# Nanobody substitutions against ribosome hibernation promoting factor

Target, ribosome hibernation promoting factor from the PVC group of bacteria: MQINVTGRHVDITDAIRDHIHGKVQHAFADFPKTENVHVVLDLEKHRHFAEIQVQGAQHARIEGKAESDDMYTSIDEAIERAEKQLRRLRDKRRSRHPEGLGEMEAHGE

Starting binder, a 114-residue nanobody (VHH): DVQLQESGGGLVQAGGSLRLSCAASGSISDLYTIGWWRQAPGKEREFVARITSKGRTYLADSVKGRFTISIDSAENTLALQMNRLKPEDTAVYYCFAYSGSDYWGQGTQVTVSS

This is the structural model for those sequences.
Amino acid sequence: MQINVTGRHVDITDAIRDHIHGKVQHAFADFPKTENVHVVLDLEKHRHFAEIQVQGAQHARIEGKAESDDMYTSIDEAIERAEKQLRRLRDKRRSRHPEGLGEMEAHGE
Amino acid sequence: DVQLQESGGGLVQAGGSLRLSCAASGSISDLYTIGWWRQAPGKEREFVARITSKGRTYLADSVKGRFTISIDSAENTLALQMNRLKPEDTAVYYCFAYSGSDYWGQGTQVTVSS
């Protein structure tokens, strides 16, 4: 998984970069087919913007966006929103292909 | 340039409580975020808690329900109340501020004996 961070009107500090890397790796641990994660940060006065774009082999680009008075909060919320979208997509696939527990029980006489 | 000084660390038995304080050289109201991070030996530094300029608080899942973070605006200090401490909470605790740049205190040792 490749993680890229871009700052538009804000410096990407070592602490911000470490926070993003840790959060992204943790949030998408259950999605091993994730290939690229691009995080874009922006700052306008007190408005802190974070956007995360997630790309993998089995889906169109997923994105999460957030704005708050704190860059760390915006990063966290953007990642959480992207994770929610990936989780919904995975759950939709699972409901279409349920596990075959009933098959074994149907023949246990 | 913001300077941060932690105090209140020490040795405490498991199940005990400890209160950390952080004094800032400038007005805390001028910061986007102020909070606490910690680092245990051999581990990466991890987030503990923070407060935003609008007073919203955020805590790591591992400390929710046990730790409380607050600001005393009159004294210009940040506090972390740590209750029901566990040996896993043993670490150096750093006061942290963000205002377009990162500012770190020198850290205070918290040791929780079993």

The target site comprised helix residues Asp14, Ala15, Ile16, Met71, Tyr72, Thr73 and Asp76, strand residues Leu43 and His48, and loop residues Val10, Asp11, Thr13, Asp69 and Asp70. Numbering is sequential along each chain and follows no antibody scheme.

Every statement about binding came from a prediction, with structures and outcomes alike computed rather than measured. Each trial altered the best binder so far, called the reference, which was replaced only when a variant improved on it.

## Trial 1

The binder received serine in place of Thr33, asparagine in place of Thr52 and proline in place of Asp102, in the binding loops CDR1, CDR2 and CDR3 respectively. The starting design had no reliable placement on the target, so the original contacts were unknown. The combination was predicted to impair binding. Its placement was also uncertain, leaving no structural explanation.

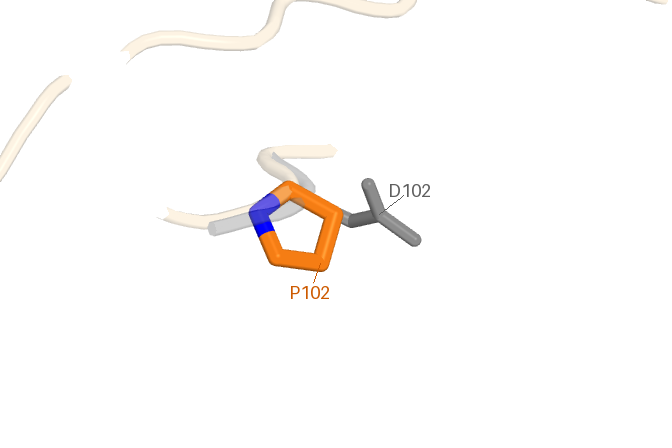
Proline in place of Asp102, with the old binder laid onto the new pose, the old side chain gray and the new orange; target residues, blue in close-ups, are too distant to appear here. Only one of the repeated predictions is pictured each time, with dashes for its possible hydrogen bonds; the discussion ignores those that don't recur across predictions.

## Trial 2

CDR3 took phenylalanine in place of Tyr98, whose contacts were likewise unknown. Predicted binding was essentially unchanged. Removing the ring's hydroxyl left the binder without a settled position, and tyrosine was retained.

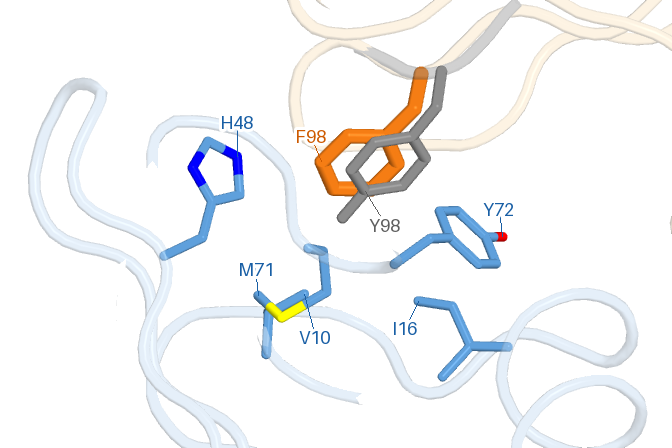
Phenylalanine in place of Tyr98, with target Val10, Ile16, His48, Met71 and Tyr72.

## Trial 3

This trial put tryptophan in place of Tyr32, a CDR1 residue with no assignable contacts. The modelled interface improved, and the variant became the reference. The binder now had a credible position, with Trp32 lying against target Leu43 and His48. The larger indole ring probably covered these strand residues better, helping to anchor the loop.

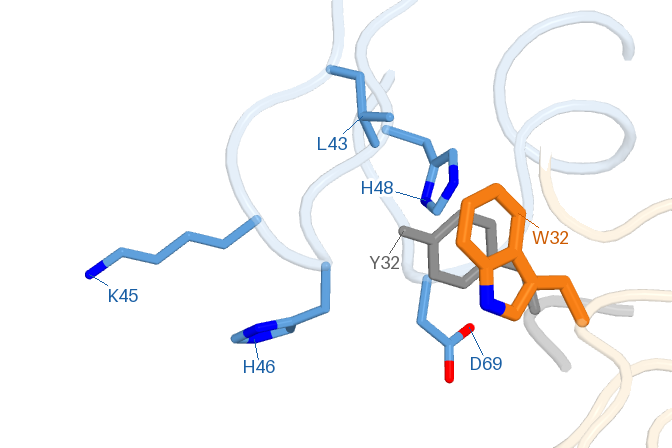
Tryptophan in place of Tyr32, with target Leu43, Lys45, His46, His48 and Asp69.

## Trial 4

The substitution was glutamine in place of Tyr98, which in the new reference rested against target Ile16 and Tyr72. The modelled interface deteriorated sharply, and the binder could no longer be placed reliably. A flexible, polar amide may have been a poor match for this largely nonpolar patch.

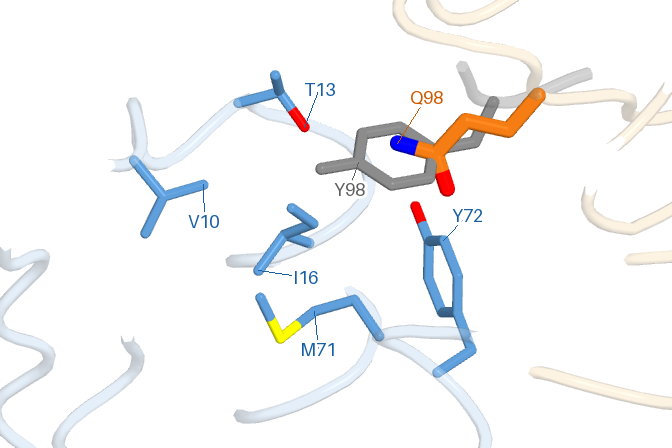
Glutamine in place of Tyr98, with target Val10, Thr13, Ile16, Met71 and Tyr72.

## Trial 5

CDR2 received aspartate in place of Lys54, which lay against target Asp69 and formed a salt bridge with it. This was predicted to impair binding severely, and no dependable complex emerged. The charge reversal probably turned an attraction into repulsion beside the target's acidic loop.

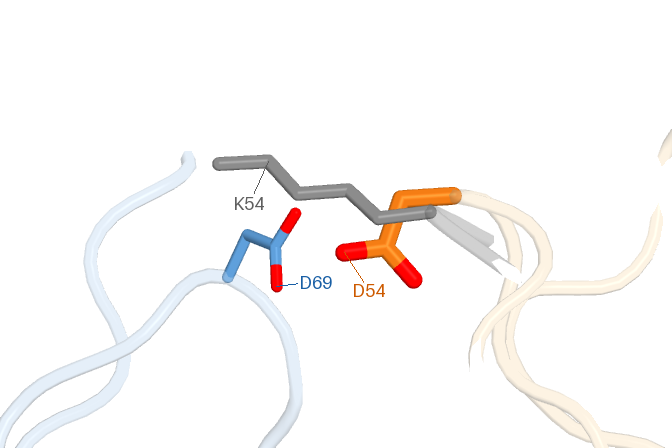
Aspartate in place of Lys54, with target Asp69.

## Trial 6

The variant combined lysine in place of Tyr58, leucine in place of Gly100 and phenylalanine in place of Asp102. In CDR2, Tyr58 touched and hydrogen-bonded to target Thr73. In CDR3, Gly100 grazed target Thr13, while Asp102 sat against Thr13 and Ala15, hydrogen-bonding to the former and to the latter's backbone.

The modelled interface deteriorated greatly, leaving the binder's position unresolved. Lost hydrogen bonds and added bulk were both plausible causes, but no substitution could be singled out.

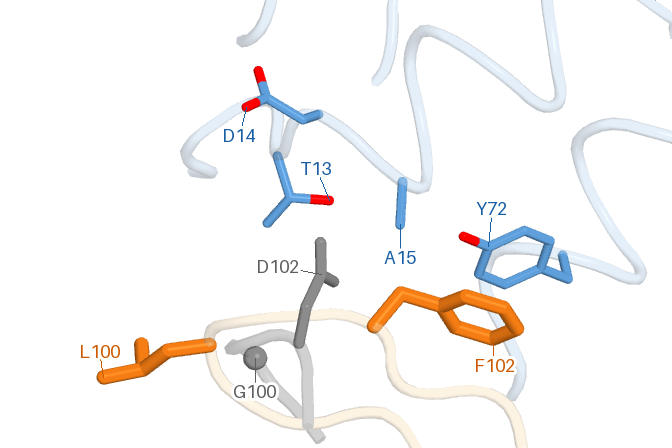
Phenylalanine in place of Asp102 and leucine in place of Gly100, with target Thr13, Asp14, Ala15 and Tyr72.

## Trial 7

Serine went in place of Thr52, a CDR2 residue resting on target Asp70. Predicted binding stayed about level, so the reference stood. Ser52 kept that contact, and the backbone of binder Lys54 gained a hydrogen bond to target Asp69. The threonine methyl group appeared dispensable here.

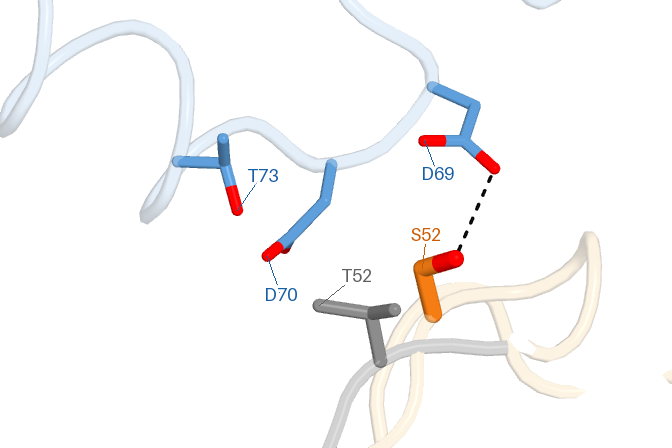
Serine in place of Thr52, with target Asp69, Asp70 and Thr73.

## Trial 8

The neighboring position took arginine in place of Ser53, which only brushed target Asp69. The modelled interface neither improved nor deteriorated appreciably. Arg53 made just a glancing contact with target His46 and formed no salt bridge, suggesting that positive charge near the acidic loop was not enough by itself.

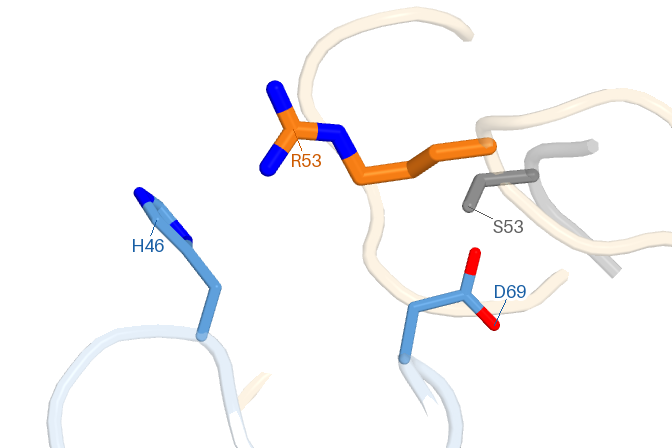
Arginine in place of Ser53, with target His46 and Asp69.

## Trial 9

Glycine in place of Tyr98 removed the ring that met target Ile16 and Tyr72. Predicted binding was about the same, and the reference kept tyrosine. Gly98 had no persistent contact, but binder Trp32 gained contacts with target Met71 and Tyr72. Meanwhile, binder Thr52 and Tyr58 lost their packing against target Asp70 and Thr73, respectively.

Trp32 may have compensated by using the vacated space. Glutamine could have obstructed such a shift while failing to replace the ring.

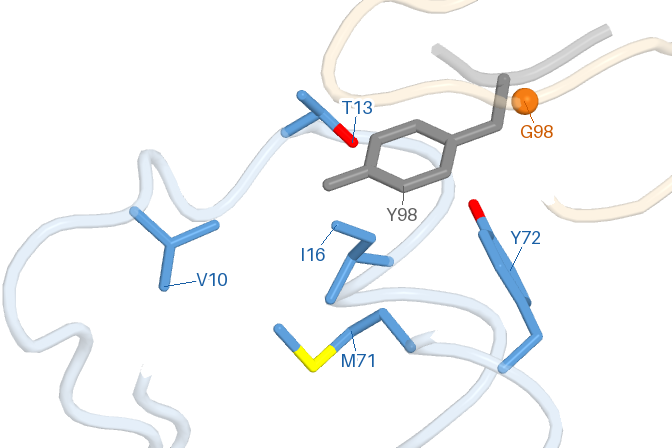
Glycine in place of Tyr98, with target Val10, Thr13, Ile16, Met71 and Tyr72.

## Trial 10

CDR1 received alanine in place of Thr33, which hydrogen-bonded to target Asp70. The substitution was predicted to impair binding, and the binder's placement became uncertain. Alanine has no hydroxyl to offer the carboxylate and also lacks threonine's branched shape; either loss could have mattered.

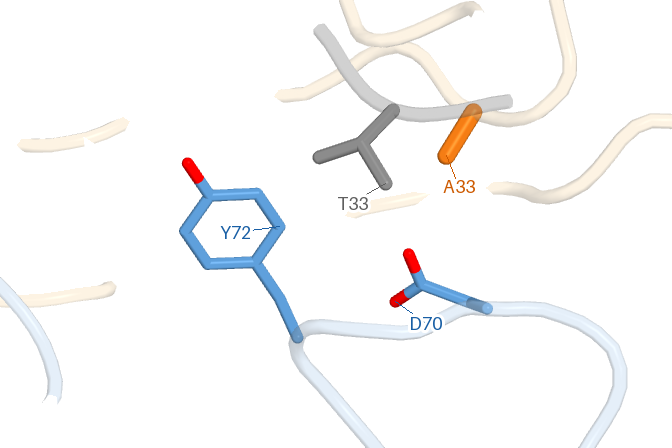
Alanine in place of Thr33, with target Asp70 and Tyr72.

## Trial 11

This trial put serine in place of Asp102, the hydrogen-bond partner of target Thr13 and the Ala15 backbone. The modelled interface deteriorated markedly, with no trustworthy arrangement remaining. Carboxylates suit the exposed backbone NH groups at the start of a helix, and the shorter, neutral serine probably could not fill that role.

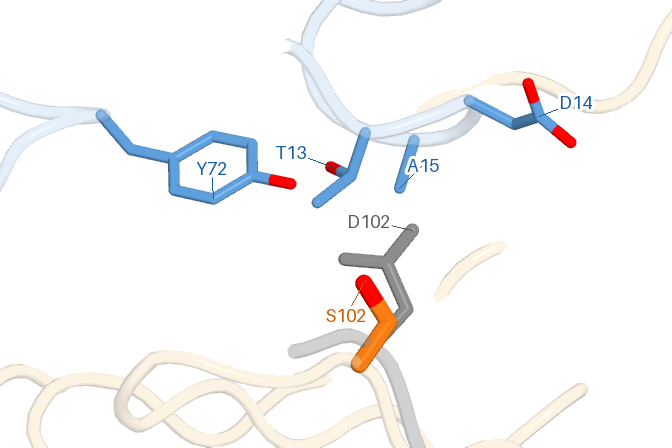
Serine in place of Asp102, with the variant laid onto the earlier design's pose beside target Thr13, Asp14, Ala15 and Tyr72.

## Trial 12

The variant carried serine in place of Thr52, serine in place of Lys54 and aspartate in place of Ser101. Thr52 had rested on target Asp70, Lys54 had paired with target Asp69, and Ser101 in CDR3 had no lasting contact. Together they were predicted to improve binding, and all three entered the reference.

Ser52 still met Asp70, Ser54 replaced the salt bridge with a hydrogen bond to Asp69, and Asp101 lightly touched target Thr13. Position 54 apparently did not need a positive charge in this setting. Ser52 alone had made little difference, so the gain probably involved the other substitutions or their combination.

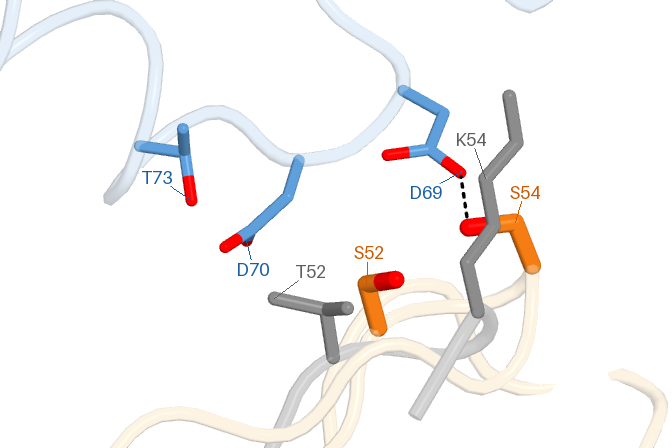
Serine in place of both Thr52 and Lys54, with target Asp69, Asp70 and Thr73.

## Trial 13

CDR3 took tyrosine in place of Phe96, whose ring lay against target Ala15 and Tyr72. The modelled interface improved greatly, and the substitution was carried forward. Tyr96 preserved both contacts and added a hydrogen bond to Tyr72, while binder Asp102 gained one to the backbone of target Asp14. The hydroxyl likely supplied a polar link without sacrificing ring packing, and may have seated CDR3 better against the helix.

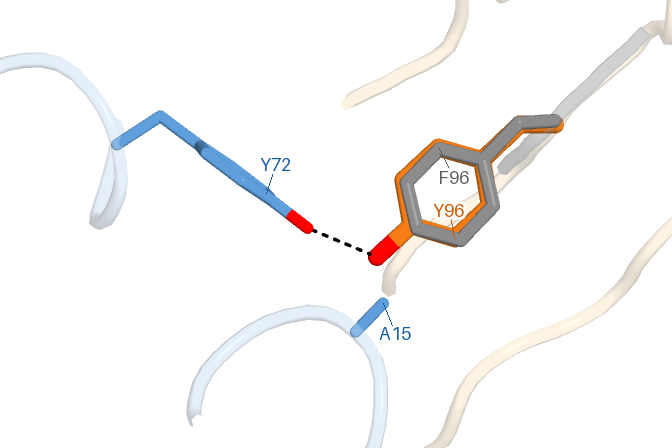
Tyrosine in place of Phe96, with target Ala15 and Tyr72.

## Trial 14

CDR3 received tryptophan in place of Tyr98, serine in place of Asp101 and asparagine in place of Asp102. Tyr98 by now contacted target Thr13, Ile16, Met71 and Tyr72. Asp101 skimmed Thr13, and Asp102 hydrogen-bonded to Thr13 and the backbone of target Asp14 and Ala15.

The set was predicted to impair binding heavily and yielded no reliable complex. Tryptophan may have crowded its patch, or neutral asparagine may have suited the helix end less well, but the effects were not separable.

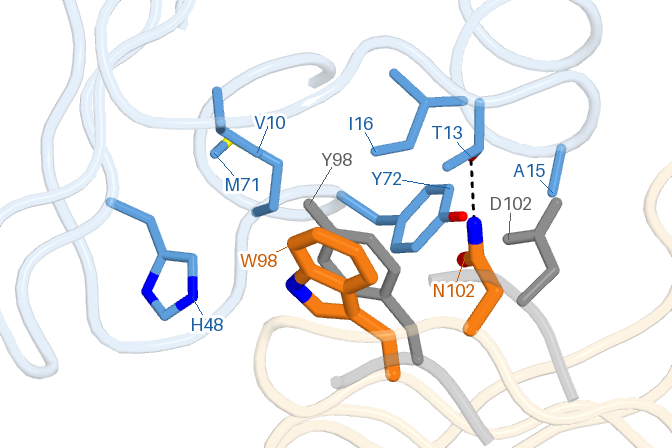
Tryptophan in place of Tyr98 and asparagine in place of Asp102, with target residues including Thr13, Ala15, Ile16, Met71 and Tyr72.

## Trial 15

CDR2 took lysine in place of Arg50, lysine in place of Ser53 and arginine in place of Tyr58. Arg50 lay against target Asp70 and Tyr72, forming a salt bridge to Asp70 and a hydrogen bond to Thr73. Ser53 grazed target Asp69, and Tyr58 touched and hydrogen-bonded to Thr73.

The modelled interface deteriorated steeply, and the binder lost its defined position. Extra positive charge apparently could not replace the specific geometry of Arg50 and Tyr58, although neither was tested alone.

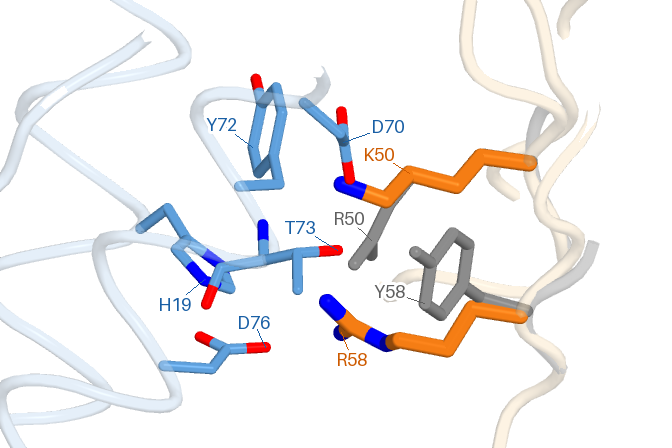
Lysine in place of Arg50 and arginine in place of Tyr58, with the variant laid onto the earlier design's pose beside target His19, Asp70, Tyr72, Thr73 and Asp76.

## Trial 16

Serine in place of Thr33 altered the CDR1 hydrogen-bond partner of target Asp70. This was predicted to impair binding. Ser33 retained the bond, so the contacts did not explain the result. Since alanine had also fared worse, threonine's branched shape may have helped to orient its hydroxyl or support the loop.

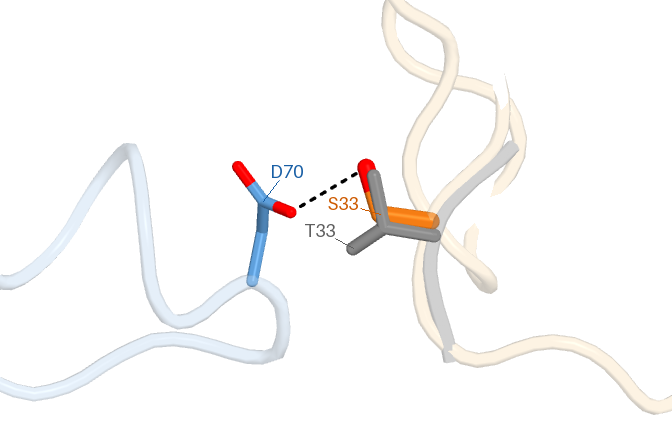
Serine in place of Thr33, with target Asp70.

## Trial 17

Glutamate in place of Asp102 lengthened the side chain that engaged target Thr13, Asp14 and Ala15. A large deterioration of the modelled interface followed. Glu102 kept hydrogen bonds to Thr13 and the Ala15 backbone, but lost the Ala15 packing and the Asp14 backbone bond, and brought its charge close to that of Asp14. Binder Tyr98 also lost contact with target Tyr72. The extra methylene probably pushed the carboxylate out of register, indicating that length mattered even with charge preserved.

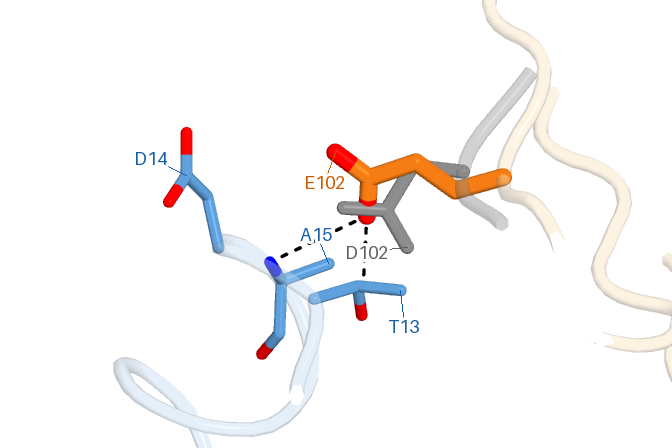
Glutamate in place of Asp102, with target Thr13, Asp14 and Ala15.

## Trial 18

The variant had threonine in place of Ser52, phenylalanine in place of Tyr96 and arginine in place of Gly100. In the reference, Ser52 met target Asp70 and hydrogen-bonded to Asp69. Tyr96 lay against target Ala15 and Tyr72, hydrogen-bonding to the latter, and Gly100 brushed target Thr13.

The combination was predicted to impair binding greatly. Thr52 and Phe96 kept the packing but lacked those hydrogen bonds, Arg100 only grazed Thr13, and binder Asp102 lost its bond to the target Asp14 backbone. This undid the contacts gained in trial 13, making the missing Tyr96 hydroxyl a likely contributor, though the other substitutions could have added to the loss.

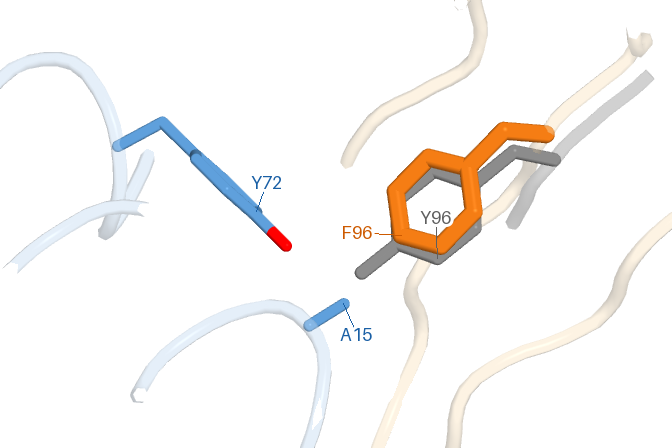
Phenylalanine in place of Tyr96, with target Ala15 and Tyr72.

## The final design

The best design overall came from trial 13: DVQLQESGGGLVQAGGSLRLSCAASGSISDLWTIGWWRQAPGKEREFVARISSSGRTYLADSVKGRFTISIDSAENTLALQMNRLKPEDTAVYYCYAYSGDDYWGQGTQVTVSS

It differed from the start by Trp32, Ser52, Ser54, Tyr96 and Asp101. Its predicted binding was far better, and its interface was modelled with confidence.

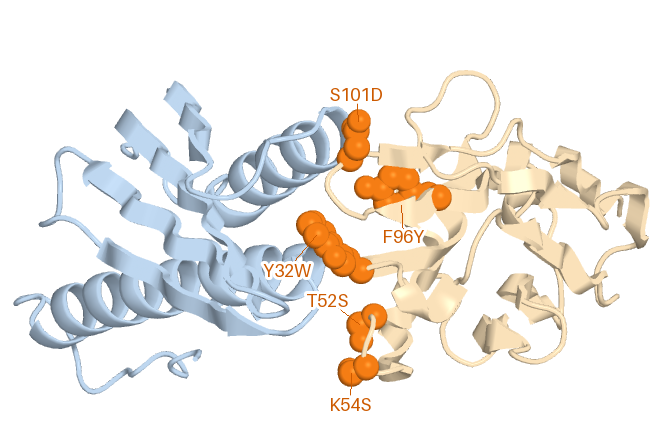
The whole final complex, with the target pale blue, the binder pale orange and side chains that differ from the start as orange spheres.

## What this target wants from a binder

The predictions favored aromatic side chains over the target's nonpolar patches: binder Trp32 against target Leu43 and His48, and binder Tyr96 against target Ala15 and Tyr72, with its hydroxyl bonded to the latter. Binder Tyr98 and framework Trp37 also met Tyr72. Position 98 tolerated glycine in an earlier reference, but not glutamine.

Around target Asp69, Asp70 and Thr73, the favored design used well-placed hydrogen-bond donors: binder Thr33, Arg50, Ser52, Ser54 and Tyr58, with Arg50 also supplying a salt bridge. At target Thr13 to Ala15, the predictions strongly preferred the short carboxylate of binder Asp102.

They argued against serine or glutamate at binder position 102, alanine or serine at 33, and aspartate at 54. Although the site was acidic, no variant that introduced lysine or arginine improved predicted binding.